Antibody variants against the toxin HicA

The surface covered by this antibody Fv centred on a helix of HicA, a toxin from the Microgenomates group, and extended onto nearby loops and strands and a helix near the C-terminus. It was largely nonpolar in the middle, with charged side chains around the rim.

Target sequence: MSKLPFLKSREVLSLLFACGFEKVCTTGSHIRLRKGKHLVTVAFHSKGSIPVGTLKSIIRQSGLTQEEFFKRKP

Starting design: VH: QVQLQESGPGLVKPSQTLSLTCSFSGFSFDDLEYFWGWIRQPSGKGLEWLAYITFSDITAYNPSLKSRLTISKDTSKNQVSLKITSVTAADTAVYFCARFKSPYPKYWGQGTLVTVSS VL: DIQMTQSTSSLSASVGDRVTITCRASQRISKFLAWYQQKPGKAVKLLIYYASRLQSGVPSRFSGSGSGTDYTLTISSLQQEDFATYFCQQYYTRSYTFGQGTKLEIK

Predicted starting complex, target first:
Amino acid sequence: MSKLPFLKSREVLSLLFACGFEKVCTTGSHIRLRKGKHLVTVAFHSKGSIPVGTLKSIIRQSGLTQEEFFKRKP
Amino acid sequence: QVQLQESGPGLVKPSQTLSLTCSFSGFSFDDLEYFWGWIRQPSGKGLEWLAYITFSDITAYNPSLKSRLTISKDTSKNQVSLKITSVTAADTAVYFCARFKSPYPKYWGQGTLVTVSS
Amino acid sequence: DIQMTQSTSSLSASVGDRVTITCRASQRISKFLAWYQQKPGKAVKLLIYYASRLQSGVPSRFSGSGSGTDYTLTISSLQQEDFATYFCQQYYTRSYTFGQGTKLEIK
Repeated sequence: MSKLPFLKSREVLSLLFACGFEKVCTTGSHIRLRKGKHLVTVAFHSKGSIPVGTLKSIIRQSGLTQEEFFKRKP
Repeated sequence: QVQLQESGPGLVKPSQTLSLTCSFSGFSFDDLEYFWGWIRQPSGKGLEWLAYITFSDITAYNPSLKSRLTISKDTSKNQVSLKITSVTAADTAVYFCARFKSPYPKYWGQGTLVTVSS
Repeated sequence: DIQMTQSTSSLSASVGDRVTITCRASQRISKFLAWYQQKPGKAVKLLIYYASRLQSGVPSRFSGSGSGTDYTLTISSLQQEDFATYFCQQYYTRSYTFGQGTKLEIK
């Protein structure tokens, strides 16, 4: 598995939106997103990168592969 | 209301770099659900997505054109720009800027024609 | 990449007609599909998203349907201003692709 980059919560949200996720609701700092049957919750923070383990969990919950989530420039 | 206006050179010679600018108003860069990008339509052909850029400066490019494209934004001027290097006649098209609503292009400019000709 | 095919490139119709335009995806896209209207010299207009959701400000004579790989745009009673080219577009993947377009012309 490729090493995951350090991403802020805003960047993770942008990538999820680009993958077709829609915001369902917001509770406090938590934003819930949906694409089809897949549900993902991202805790929004104005500072710091999301821990790598949290990012792995978000990608897993999204049902996307890392390639799909990052859409690497070939 | 969101308004977009493309600005481009009209005519570009082969092998040169094509530079396009999109100016917009009625919206801010702060909305994470919206992206800015470019779509083109060669004469007599369909629409082809080129690139987008997000608030967080995440970019994506059409893989068939990837090495020749650069998208950037200037938040102080409310502008998004696209450069295409090493142009050929195949790059002759109407170029549209658009504001994407996660991830479909919801608001479009009128388009600007760019002709690549000697 | 997911290929989007609009098998009809040109369609002739009269004002008042019911018109159906089709779009087929090369794989299932789970209703992540939009329809656009293009007129010469004007900004492209979003009509339908998520296969069937009508964009705000679009007349109710426009409707969309479909699932899996097969999608349609329907205009229930064609108006003079509806003569245009119509494109479908998938956004199931980030490699967004468009159909070739269907030009709706006056019969």

Numbering is sequential along each chain, and binder residues are marked heavy or light. Every structure and binding outcome here came from computation, and none was measured.

At the start, heavy CDR-H1 and CDR-H2 lay along the target helix from R10 to A18, and heavy E33 formed a salt bridge with target K23. Heavy S102 and P103 met the end of that helix and the following loop. The light chain reached target A18, C19, E22 and K35, as well as target F69 and K71.

Light Y92→E, in CDR-L3, left predicted binding about the same. The tyrosine had packed against target K35 and formed a backbone hydrogen bond with it. Glutamate kept the hydrogen bond, lost the packing and made no salt bridge with the lysine. Elsewhere, heavy T54 and F55 gained contacts with target S14. The starting design remained the running best.

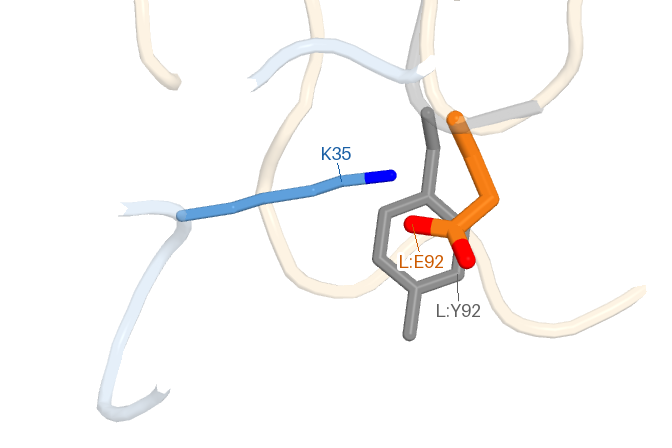
Light Y92→E beside target K35, with the old side chain in gray, the new one in orange and the target in blue. Only one of the repeated predictions is pictured each time, with dashes for its possible hydrogen bonds; some don't hold up in repeat predictions, and the text doesn't count them.

Light Y96→T also made little difference to predicted affinity. The shorter threonine lost the tyrosine's hydrogen bond to the backbone of target A18, and heavy P103 came away from target G20. Neither contact appeared essential, and the substitution was not kept.

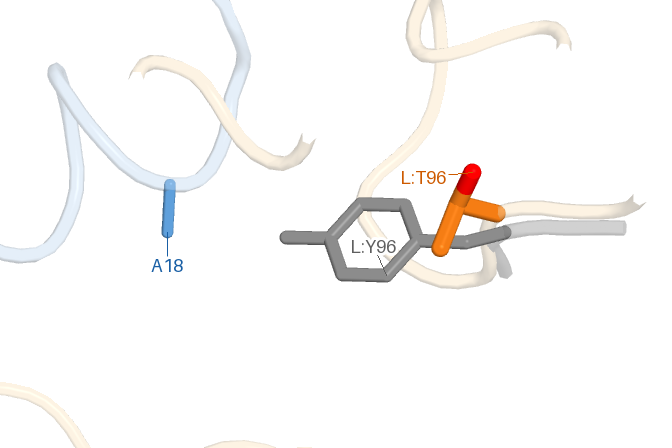
Light Y96→T near target A18.

Heavy T54→E/A60→L, both in CDR-H2, came out behind in the prediction. Heavy T54 had rested on target S14, while heavy A60 had no stable contact. The variant could not be placed reliably on the target, so its new contacts were unknown. A long acidic side chain may have fitted poorly against the helix, but either substitution could have been responsible.

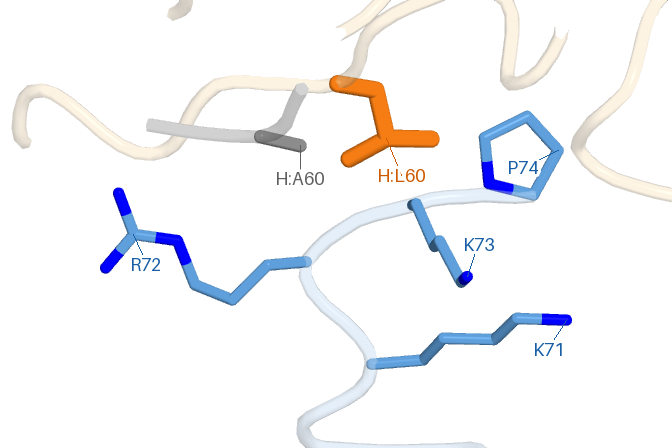
Heavy A60→L with target K71, R72, K73 and P74.

Light F32→W/R94→Q was predicted to impair binding. Light F32 had packed on target K35, and light R94 had stretched across target A18, C19 and K71 while hydrogen bonding to the backbone of target F69. No dependable arrangement emerged for the variant, and the effects of the larger ring and the shorter, uncharged glutamine could not be separated.

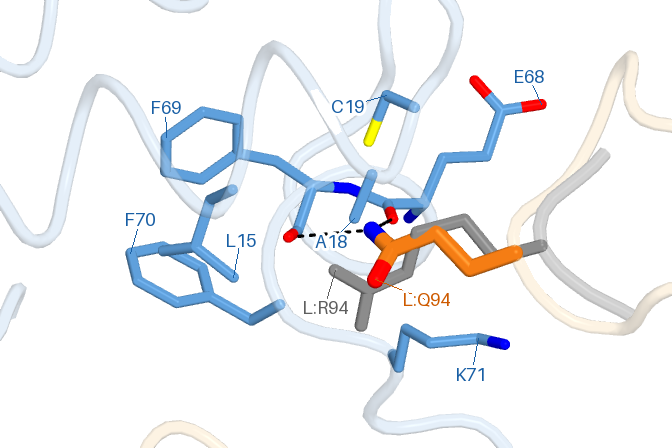
Light R94→Q among target L15, A18, C19 and E68 to K71.

With heavy F35→S, predicted affinity was lower. This CDR-H1 phenylalanine had covered target A18, in the nonpolar middle of the site. The variant's position was uncertain, but a small polar serine would probably have left a gap over the alanine's methyl group.

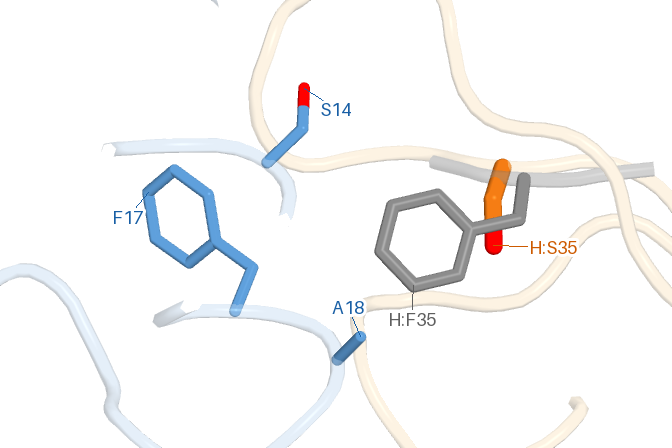
Heavy F35→S facing target S14, F17 and A18.

For heavy T54→H/I58→K, the predicted effect was negative. The threonine had touched target S14, and the isoleucine had packed on target E11 and L15. Lysine could in principle pair with that glutamate, but the model did not settle on a binding mode. Crowding by histidine and loss of nonpolar packing were both plausible causes.

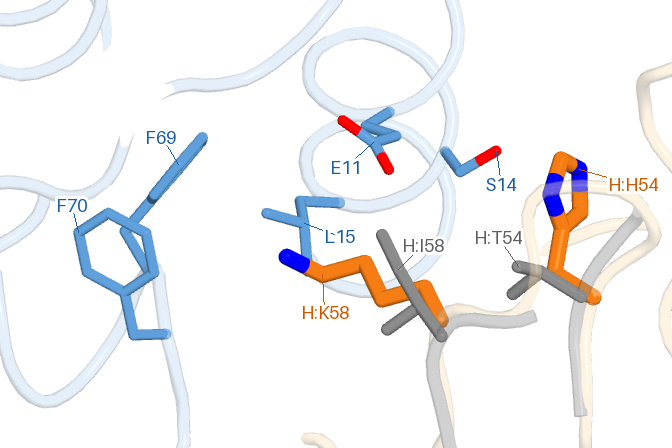
Heavy T54→H/I58→K laid onto the earlier design's pose, with target E11, S14, L15, F69 and F70.

Heavy F55→V/S56→V was predicted to improve binding and became the running best. Heavy F55 had packed on target R10, which the valine only grazed. Heavy V56, however, packed on both target R10 and E11, where serine had reached only the glutamate. Heavy L32 also gained target F17, and heavy T54 formed a hydrogen bond with target S14. A compact nonpolar group may have suited the carbon stems of the two charged target residues, although neither substitution was tested alone.

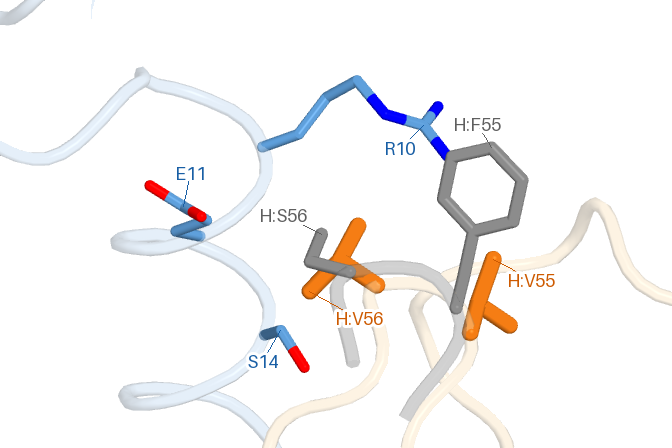
Heavy F55→V/S56→V alongside target R10, E11 and S14.

Heavy I58→K/S102→K came out far behind the new running best in the prediction. It replaced both the isoleucine on target E11 and L15 and the CDR-H3 serine that had hydrogen bonded to the backbone of target F17 and F21. No reliable complex was obtained. A site so close to the backbone may have had no room for lysine, but each substitution's share of the loss was unknown.

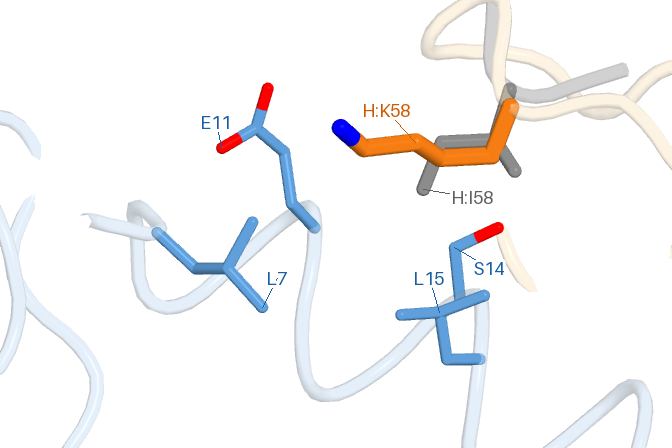
Heavy I58→K with target L7, E11, S14 and L15.

Predicted binding was weaker with heavy L32→E. Leucine had packed on target R10, L13 and F17. Glutamate still touched the arginine and phenylalanine and added a salt bridge to the arginine, but it lost target L13. Heavy T54 also went from hydrogen bonding with target S14 to simple packing. The new charge pair apparently did not repay the cost of putting a carboxylate against a nonpolar patch.

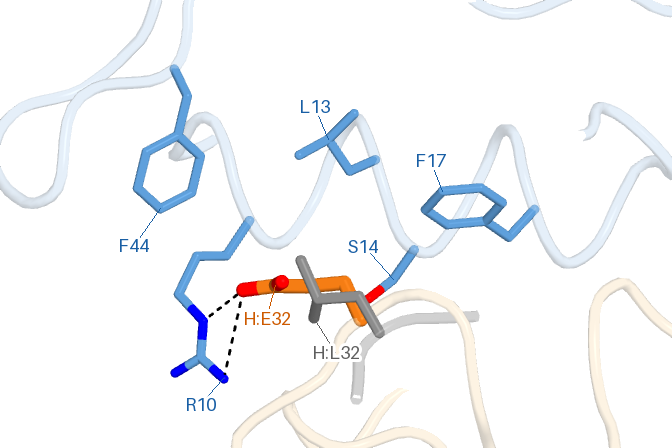
Heavy L32→E among target R10, L13, S14, F17 and F44.

Heavy E33→W/light R94→Q had a strongly negative predicted effect. The glutamate had packed on target F17 and paired with target K23, while the arginine had linked target A18 and C19 to the backbone of target E68 and F69. The new contacts could not be modelled with confidence. Both designs carrying light R94→Q had now fallen behind, but each included another substitution, so the glutamine could not be singled out.

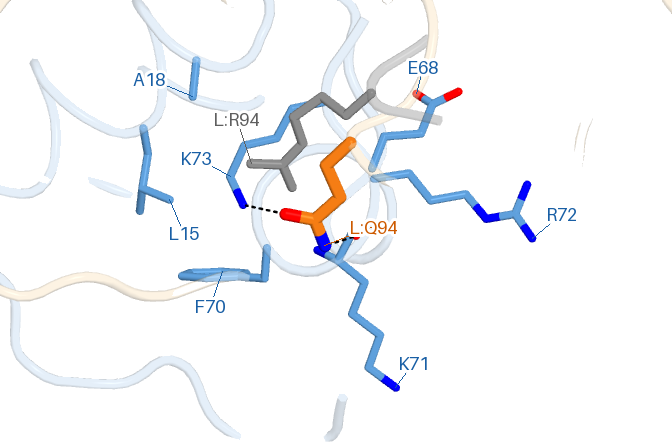
Light R94→Q with target L15, A18, E68 and F70 to K73.

Heavy L32→I was roughly neutral in the prediction and was not carried forward. Isoleucine kept target L13 and F17 but lost target R10. Together with the glutamate result, this suggested that nonpolar packing mattered more here than contact with the arginine.

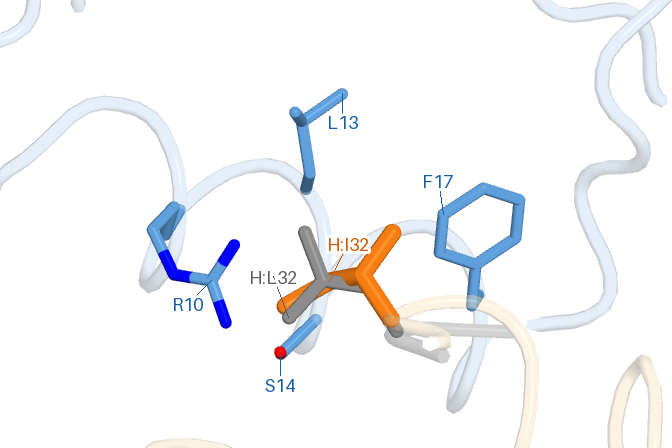
Heavy L32→I beside target R10, L13, S14 and F17.

Predicted affinity was higher with heavy P103→G, which joined the running best. This CDR-H3 proline had packed on target A18 and G20, whereas glycine only brushed target F17. The salt bridge between heavy E33 and target K23 disappeared too, so the contacts did not explain the gain. Replacing the rigid ring may have allowed a less strained loop.

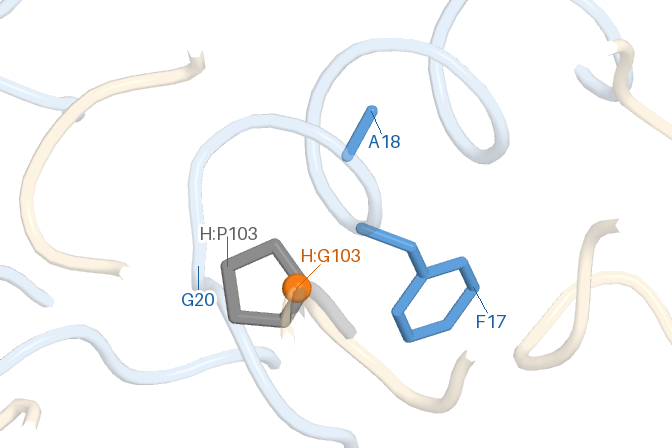
Heavy P103→G near target F17, A18 and G20.

Light S95→E left predicted affinity essentially unchanged. The CDR-L3 serine had made no lasting contact, while glutamate packed on target K71 and formed a salt bridge with it. Such pairs often add little when water competes for both charges, which may have applied here. The serine stayed.

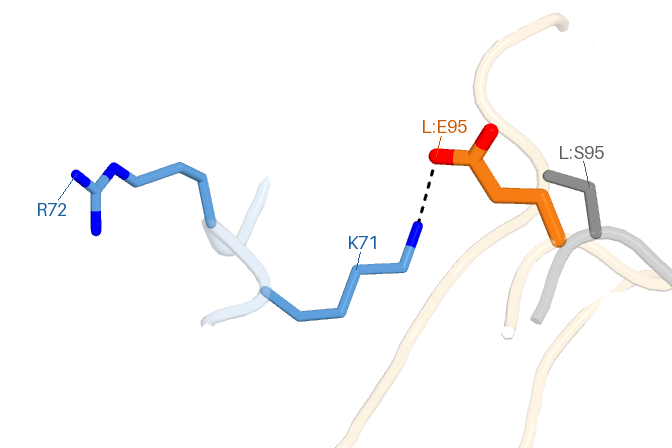
Light S95→E with target K71 and R72.

Heavy F35→K/A60→V made predicted binding much weaker, and the variant had no trustworthy placement. Heavy F35 had covered target A18, while heavy A60 had no regular partner. Burying a charge in place of the ring was a likely cause, in keeping with the earlier serine result, though the valine may have contributed.

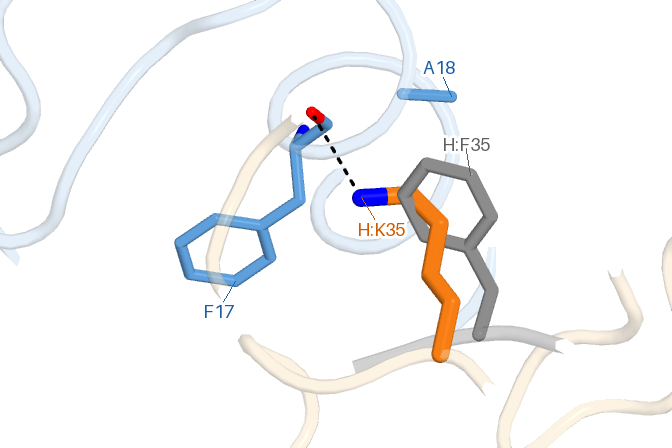
Heavy F35→K facing target F17 and A18.

Light F32→N, in CDR-L1, came out ahead in the prediction and was added to the running best. Phenylalanine had packed on target K35 and G36. Asparagine kept the lysine contact and hydrogen bonded to the backbone of target G20. Light Y91 also gained packing on that glycine, and light R94 reached target L15 while losing its hydrogen bond to target E68. Glycine leaves its backbone accessible, which may have suited a small amide better than a ring.

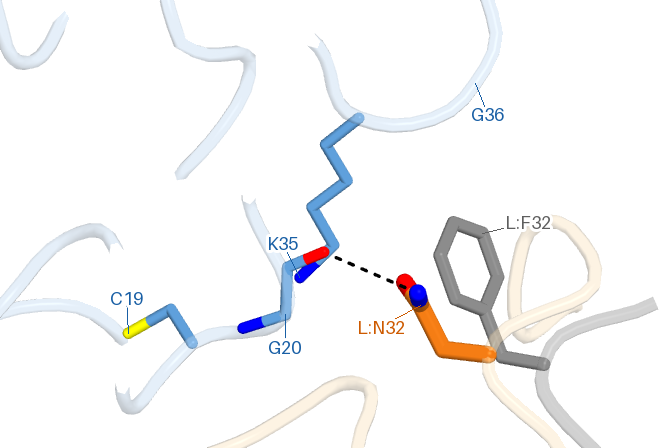
Light F32→N among target C19, G20, K35 and G36.

Light R94→Y had no clear predicted effect, and arginine was retained. Tyrosine kept only target K71, giving up packing on target L15, A18 and C19 and hydrogen bonds to the backbone of target F69 and F70. Light N32 also lost its packing on target K35, as did light Y91 on target G20. The contacts did not show why these losses cost so little.

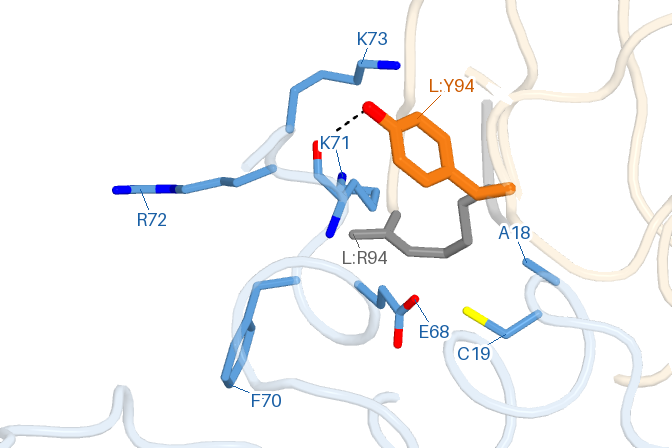
Light R94→Y with target A18, C19, E68 and F70 to K73.

Heavy A60→F came out about level in the prediction and was not adopted. Alanine had scarcely reached target K71, whereas phenylalanine packed on both it and target L15. Light R94 regained its hydrogen bond to the backbone of target E68, but light N32 and Y91 lost their packing on target K35 and G20, respectively. The gains and losses may have cancelled.

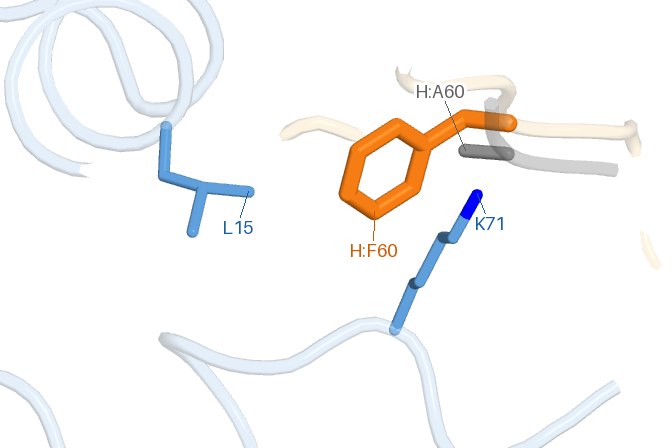
Heavy A60→F beside target L15 and K71.

The best design overall carried heavy F55→V/S56→V/P103→G and light F32→N. Its predicted binding was far stronger than that of the start, and its interface was modelled with confidence.

Final design: VH: QVQLQESGPGLVKPSQTLSLTCSFSGFSFDDLEYFWGWIRQPSGKGLEWLAYITVVDITAYNPSLKSRLTISKDTSKNQVSLKITSVTAADTAVYFCARFKSGYPKYWGQGTLVTVSS VL: DIQMTQSTSSLSASVGDRVTITCRASQRISKNLAWYQQKPGKAVKLLIYYASRLQSGVPSRFSGSGSGTDYTLTISSLQQEDFATYFCQQYYTRSYTFGQGTKLEIK

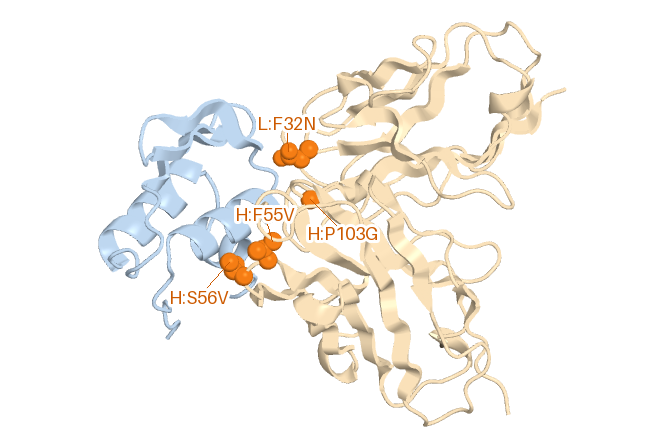
The whole final complex, with the target in pale blue, the binder in pale orange and the side chains that differ from the start as orange spheres.

Along the target helix, the predictions favored nonpolar cover: leucine or isoleucine at heavy 32 for target L13 and F17, and phenylalanine at heavy 35 for target A18. They also favored valines at heavy 55 and 56, as a pair, near target R10 and E11. Heavy T54 on target S14, heavy I58 on target E11 and L15, heavy E33 on target F17 and heavy S102 on the backbone of target F21 looked worth keeping, although they were changed only in double substitutions.

Around the loop at target G20, the predictions preferred small residues, with glycine at heavy 103 and a hydrogen-bonding asparagine at light 32. Light R53 paired with target E22 but was never varied. Light Y92, R94 and Y96 all lay in the interface, yet each tolerated the one replacement tried alone.

The predictions argued against putting polar or charged side chains in place of the nonpolar ones over the helix. They also gave no reward for adding salt bridges, since the one to target K71 changed little and the one to target R10 came with weaker predicted binding.